Designing a minibinder against a Bacillales stress-response A/B barrel domain-containing protein

Target sequence: MVTHIVLIKFSREVTDTQVDKLIEKTLKLKDEIPGIIDIQQGRNFSNRNQGYDVGMTVKFENKQALENFGPHPKHLEVVEYLKNEIGLADLIVVDF

Starting binder, 84 residues: SNNVKSFFKRLGSLKYIKMFASIMVDLIEEFGKFEDEERKELAIEFFRRLKNAKSEKEAERIQEEMEEAGFDEDEMNEFSRLAQ

The two are predicted to dock like this:
Amino acid sequence: MVTHIVLIKFSREVTDTQVDKLIEKTLKLKDEIPGIIDIQQGRNFSNRNQGYDVGMTVKFENKQALENFGPHPKHLEVVEYLKNEIGLADLIVVDF
Amino acid sequence: SNNVKSFFKRLGSLKYIKMFASIMVDLIEEFGKFEDEERKELAIEFFRRLKNAKSEKEAERIQEEMEEAGFDEDEMNEFSRLAQ
Repeated sequence: MVTHIVLIKFSREVTDTQVDKLIEKTLKLKDEIPGIIDIQQGRNFSNRNQGYDVGMTVKFENKQALENFGPHPKHLEVVEYLKNEIGLADLIVVDF
Repeated sequence: SNNVKSFFKRLGSLKYIKMFASIMVDLIEEFGKFEDEERKELAIEFFRRLKNAKSEKEAERIQEEMEEAGFDEDEMNEFSRLAQ
């Protein structure tokens, strides 16, 4: 089992609707991409968030499932939305 | 197989190869941390060419050139982590 954690920093102010849509698209990936055990994404309400306003955790069956996830067409569509429709400033990624 | 063509075959179509390449150009330029700046610039050049490919045959030739330059599937997976 591999745990994949992502913290997202946006490049501009984002609306609640934009964030809700990102989360909706991301959560759907569990049904669209093989090898995902669980996926959670939500708003980072910590007072120590350092500007990373959304957090995600994904549990994959194995390392191969993580490697397949990155370039998967359905995941790329979510990245395109994040990049073009919202605005991405930074990602912090933890895998273990 | 562990080569660039095997990686891009998983994307299935020219549309997704170009989408991946477009994302990689932007993310490598903005966030890519490479010890070798020449290899970083070479990767960006290949992804820019893939982004602009007009046919699957052209995209395959570019992938072959990437393999000749020493890129492999592990490096493609490493690049894709920038978007995860």

The site combines a helical stretch of the target, roughly Glu67 to Lys83, with nearby strand and loop residues. At the start, the binder's helix 2 lies along target Leu76, Val79 and Glu80 and reaches Leu88 to Asp90. Its helix 1 meets target Asn68 and Pro71, and its C-terminal tail sits near target His4 and His75.

All structures and binding effects here are computed, and only experiments could confirm them. Each trial mutates the binder and is compared with the reference, the best design so far.

1. What does M19L do in helix 2? Result: Predicted affinity is essentially unchanged. Binder Met19 rests against target Leu76, Glu77 and Glu80, and leucine keeps all but Glu77. Either hydrophobic side chain seems adequate here, and the starting design remains the reference.

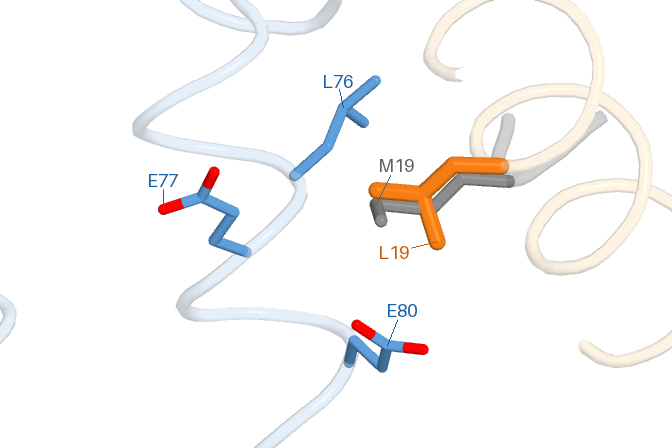
M19L beside target Leu76, Glu77 and Glu80, with the old side chain gray, the new one orange and target residues blue. Dashes in these pictures mark polar contacts in a single prediction; the description keeps to bonds found in a majority of the models.

2. What follows from A83I in the tail? Result: The variant is expected to be a much stronger binder. Binder Ala83 touches target Val79 and makes a backbone hydrogen bond to His75, whereas isoleucine packs against Gly70, Leu76 and Val79. That hydrogen bond disappears, as do those from binder Arg10 and Gln84, so the added nonpolar packing probably outweighs them. A83I enters the reference.

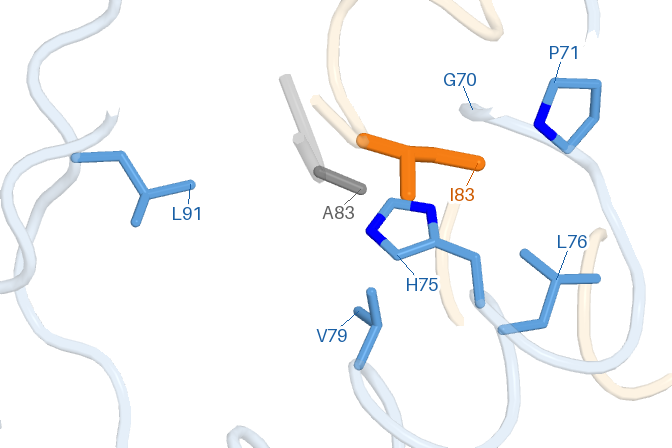
A83I with target Gly70, His75, Leu76 and Val79.

3. How does M19L+Q84F fare? Result: Predicted affinity rises. Binder Gln84 touches only target His4, but phenylalanine settles among Val6, Leu82, Leu88 and Leu91, with a backbone hydrogen bond to His75. Binder Leu19 again gives up target Glu77. Since M19L alone made little difference earlier, the ring in this hydrophobic pocket is the likelier cause. Both mutations are carried forward.

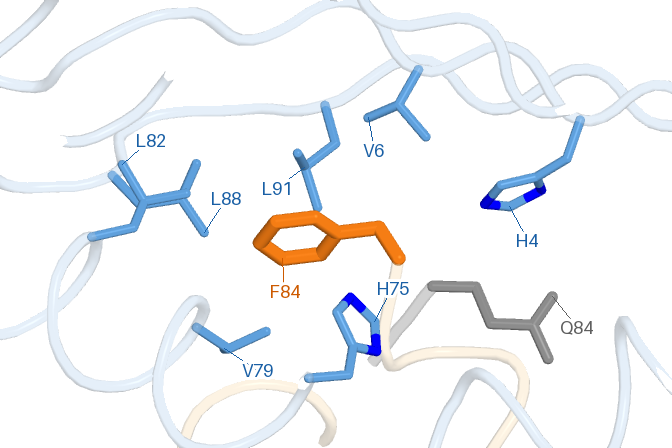
Q84F with target His4, Val6, His75, Leu82, Leu88 and Leu91.

4. What happens with Y16E in helix 2? Result: The mutation is predicted to impair binding severely. Binder Tyr16 lies against target Pro73 and Glu77 and hydrogen-bonds to the latter, while glutamate retains only Pro73. Trading a hydrogen-bond donor for a negative charge near an acidic residue plausibly explains the loss. Tyr16 stays.

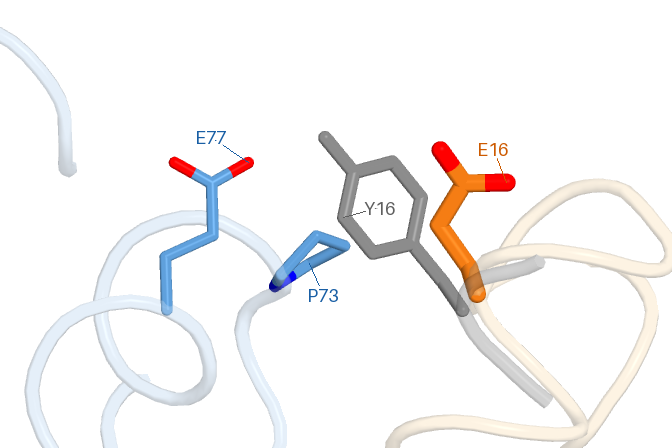
Y16E with target Pro73 and Glu77.

5. What is the effect of F7L+L19F, in helices 1 and 2? Result: Predicted affinity falls sharply. Binder Leu7 still meets target Pro71, and Phe19 adds Glu77 to its contacts. However, binder Tyr16 loses its hold on target Glu77, and binder Arg81 comes near the like-charged target Lys63. The new ring may crowd Tyr16, though the two mutations cannot be separated. Neither is kept.

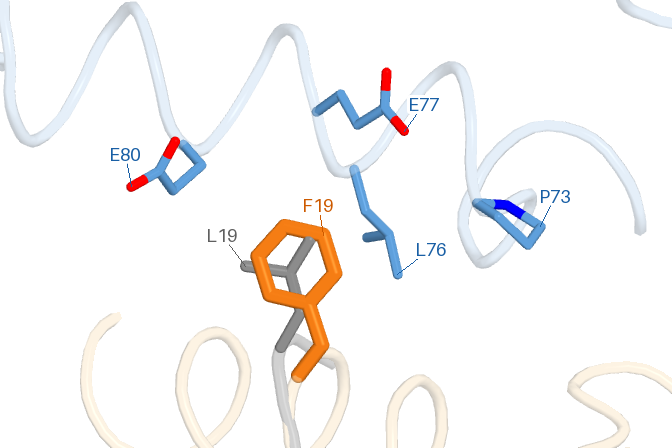
L19F with target Leu76, Glu77 and Glu80.

6. What about the aromatic swaps F20W+F84Y? Result: Predicted affinity holds about level. In helix 2, binder Trp20 touches target Pro71 and Leu76 just as phenylalanine does. Binder Tyr84 stays in the pocket, exchanging target Leu88 for Met56 and Val79. The larger rings appear to fit without a net advantage, so the reference stands.

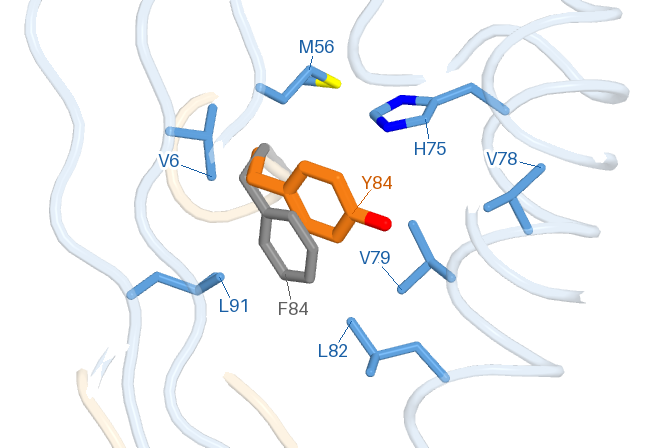
F84Y with target Val6, Met56, Val79, Leu82 and Leu91.

7. What comes of F31H+S80H, in helices 2 and 5? Result: This design is expected to be a far weaker binder. Binder Phe31 covers target Leu88, Asp90 and Leu91, but the more polar histidine only grazes Asp90. Binder His80 adds target Glu67 to the Pro71 contact made by serine. Lost hydrophobic cover, extra bulk at position 80 or both could be responsible, and the pair is dropped.

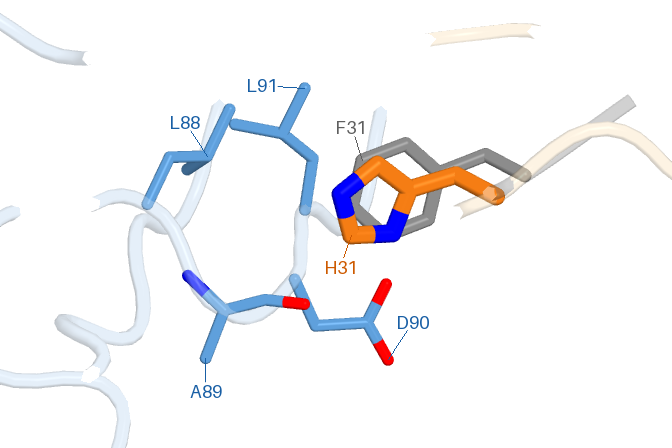
F31H with target Leu88, Asp90 and Leu91.

8. How does R10Q+I23P turn out? Result: Predicted affinity drops steeply, and the variant cannot be placed reliably on the target. In the reference, binder Arg10 has no lasting contact, while Ile23 packs against target Leu76 and Val79. Proline lacks the backbone NH that a helix needs and may disrupt helix 2, but this is untested on its own. The reference is unchanged.

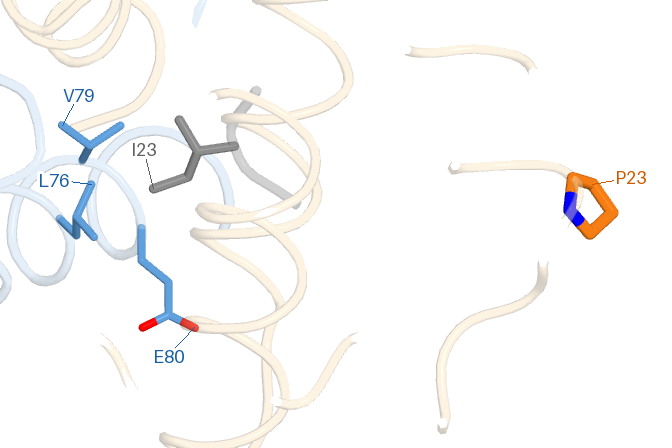
I23P, with the variant overlaid on the reference pose, near target Leu76, Val79 and Glu80.

9. What does F84S do at the C-terminus? Result: It is predicted to impair binding. Binder Ser84 keeps the backbone hydrogen bond to target His75 and the contact with Val6, but cannot reach Leu82, Leu88 or Leu91. Binder Arg10 regains its hydrogen bond to target Asn68, apparently too little compensation for a mostly empty pocket. This single mutation supports the value of Phe84, which stays.

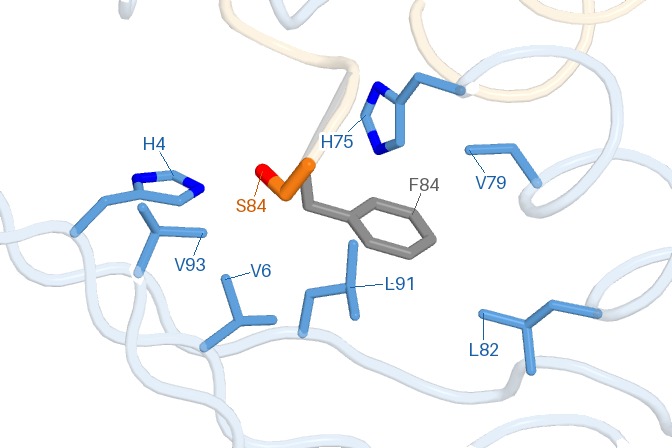
F84S with target Val6, His75, Leu82 and Leu91.

10. What follows from I23V+F31Y, both in helix 2? Result: Predicted affinity falls a long way. The shorter binder Val23 keeps target Val79 but loses Leu76. Binder Tyr31 hydrogen-bonds to target Asp90 and the Leu91 backbone while leaving Leu88. The new polar bonds may not repay the lost packing and the cost of shedding water, though either mutation could dominate. Both are discarded.

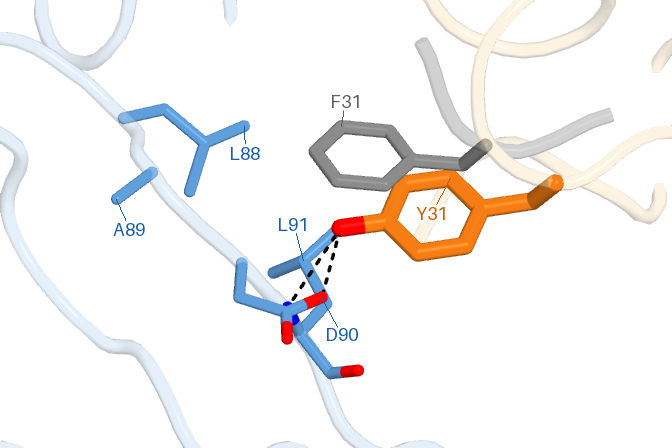
F31Y with target Leu88, Asp90 and Leu91.

11. What happens with F31V? Result: The variant is expected to be a weaker binder. Binder Val31 makes no persistent contact, whereas phenylalanine spans target Leu88, Asp90 and Leu91. Hydrophobic character alone seems insufficient without the reach of the ring, and Phe31 is retained.

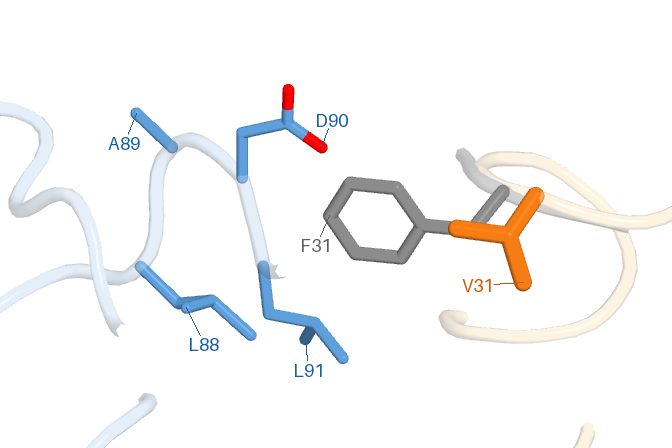
F31V with target Leu88, Asp90 and Leu91.

12. How does F7W+L11F fare in helix 1? Result: Little change in affinity is predicted. Both binder positions still rest on target Pro71, Phe11 also reaches Leu76, and binder Arg10 now touches Pro71. More contact does not guarantee a gain, perhaps because this proline is already well covered. The reference stays as it is.

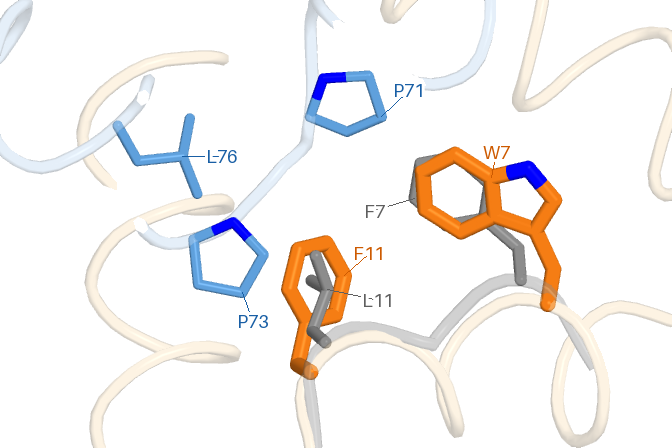
F7W+L11F with target Pro71, Pro73 and Leu76.

13. What is the effect of R81L in helix 5? Result: Predicted affinity scarcely moves. Binder Arg81 forms a salt bridge with target Glu67, which leucine merely brushes. The bridge seems to contribute little, as is common where water competes for the charges. With no gain, Arg81 remains.

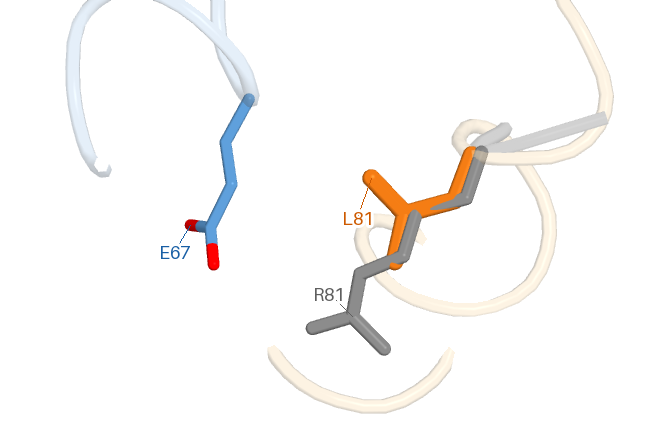
R81L with target Glu67.

14. What comes of E30D+F84M? Result: The pair is predicted to impair binding greatly. In helix 2, binder Asp30 loses the faint contacts that glutamate makes with target Lys83 and Leu88. Binder Met84 occupies the pocket, gaining target Ile8, Met56 and Val79 but losing Leu88. Its neighbor Ile83 shifts from target Gly70 and Leu76 to His75 and Val79. That rearrangement may matter, but the contacts do not clearly explain so large a drop. Neither mutation is adopted.

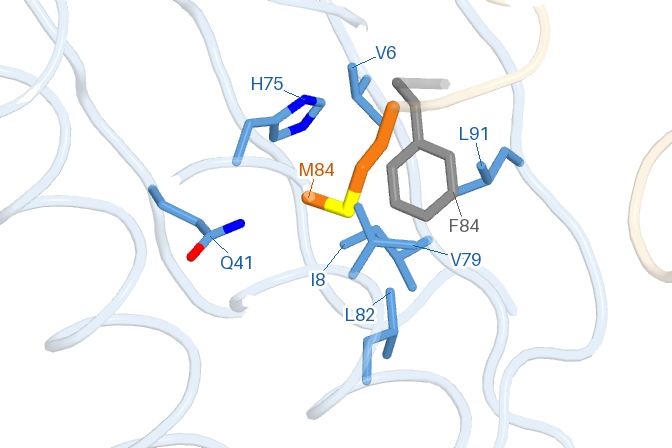
F84M with target Val6, Ile8, Val79, Leu82 and Leu91.

15. What does S80F do in helix 5? Result: Predicted affinity falls markedly. Binder Ser80 touches only target Pro71, while phenylalanine also takes up Gly70 and Leu76. Binder Ile83 loses those same two partners, and the salt bridge from Arg81 breaks. The ring appears to displace a well-placed neighbor, so serine is kept.

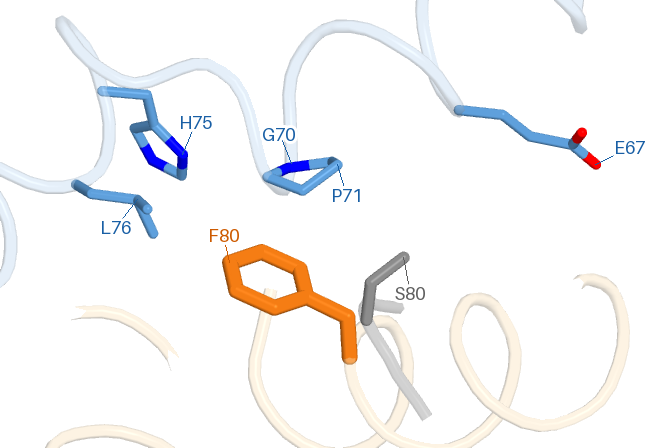
S80F with target Gly70, Pro71 and Leu76.

16. How does S80M turn out? Result: This variant is expected to be a much weaker binder. Binder Met80 contacts target Gly70 as well as Pro71. Again binder Ile83 leaves Gly70 and Arg81 loses its salt bridge. Histidine, phenylalanine and methionine at position 80 all accompany large predicted losses, suggesting that there is room only for a small residue. Ser80 stays.

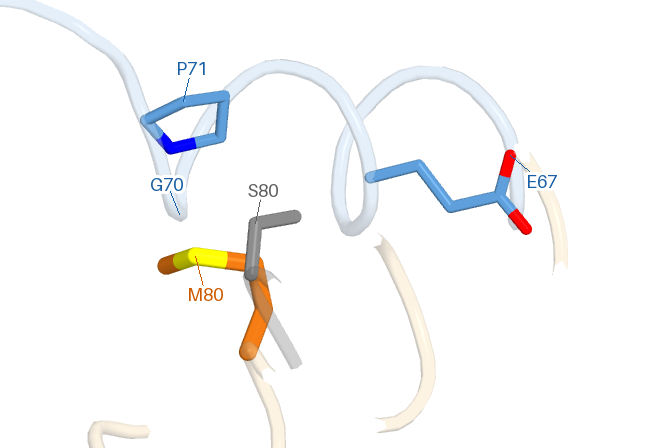
S80M with target Glu67, Gly70 and Pro71.

17. What about I23V+F84W? Result: A large fall in affinity is predicted. Binder Val23 keeps both target Leu76 and Val79 this time, and Trp84 retains the pocket contacts and adds Val79. These contacts leave the loss unexplained. I23V also appears in trial 10, which casts suspicion on it, but tryptophan could simply be too bulky. The reference is retained.

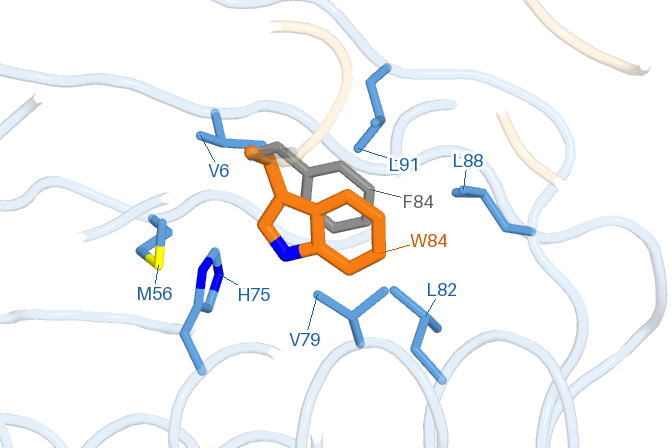
F84W with target Val6, Val79, Leu82, Leu88 and Leu91.

18. What follows from E30M+N77W, in helices 2 and 5? Result: The pair is predicted to improve binding. Binder Glu30 hardly reaches the target, whereas methionine packs against Leu88 and Ala89, although binder Phe31 gives up Leu88. Binder Asn77 has no stable contact, but tryptophan lies against target Pro71. Binder Arg10 also recovers its hydrogen bond to target Asn68. Added nonpolar cover at both places is a plausible reason, though neither mutation can be credited alone. Both join the reference.

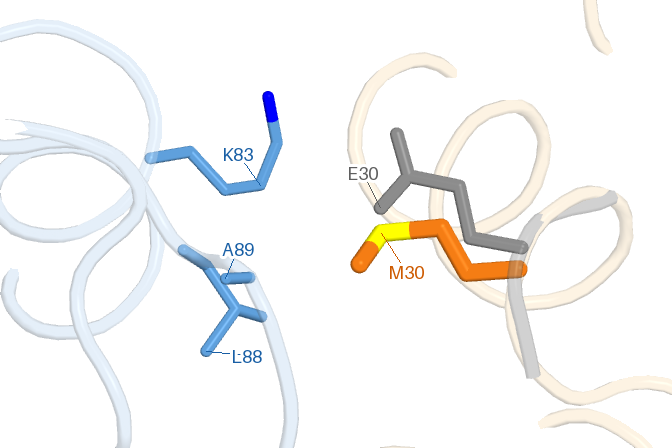
E30M with target Lys83, Leu88 and Ala89.

The best design overall carries M19L+E30M+N77W+A83I+Q84F. Its interface is modelled with confidence, and it is expected to be a much stronger binder than the starting design.

Final sequence: SNNVKSFFKRLGSLKYIKLFASIMVDLIEMFGKFEDEERKELAIEFFRRLKNAKSEKEAERIQEEMEEAGFDEDEMWEFSRLIF

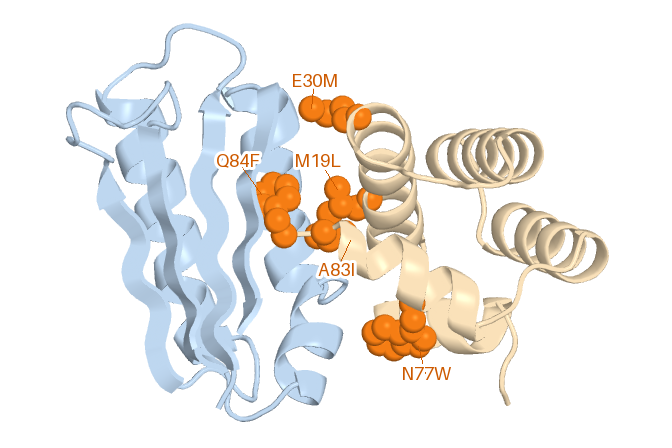
The final complex, with the target pale blue, the binder pale orange and the side chains that differ from the start as orange spheres.

What does this target want from a binder? The predictions favor well-fitted hydrophobic packing, especially from the tail. Binder position 83 suits isoleucine against target Gly70 and Leu76. Position 84 suits phenylalanine, or possibly tyrosine, in the pocket lined by target Val6, Leu82 and Leu91.

Along helix 2, the predictions favor Tyr16 beside target Glu77, leucine or methionine at 19, and Phe31 over target Asp90 and Leu91. An aromatic residue at 20 and Ile23 cover target Leu76, although neither position is tested alone. Met30 and Trp77 are favored as a pair.

The predictions argue against glutamate at binder position 16, small side chains at 31 or 84, bulk at 80 and, less certainly, proline or valine at 23. Larger rings in helix 1 and the Arg81 salt bridge make little predicted difference. A new contact seems most useful when it covers nonpolar target surface without displacing a neighbor that already fits.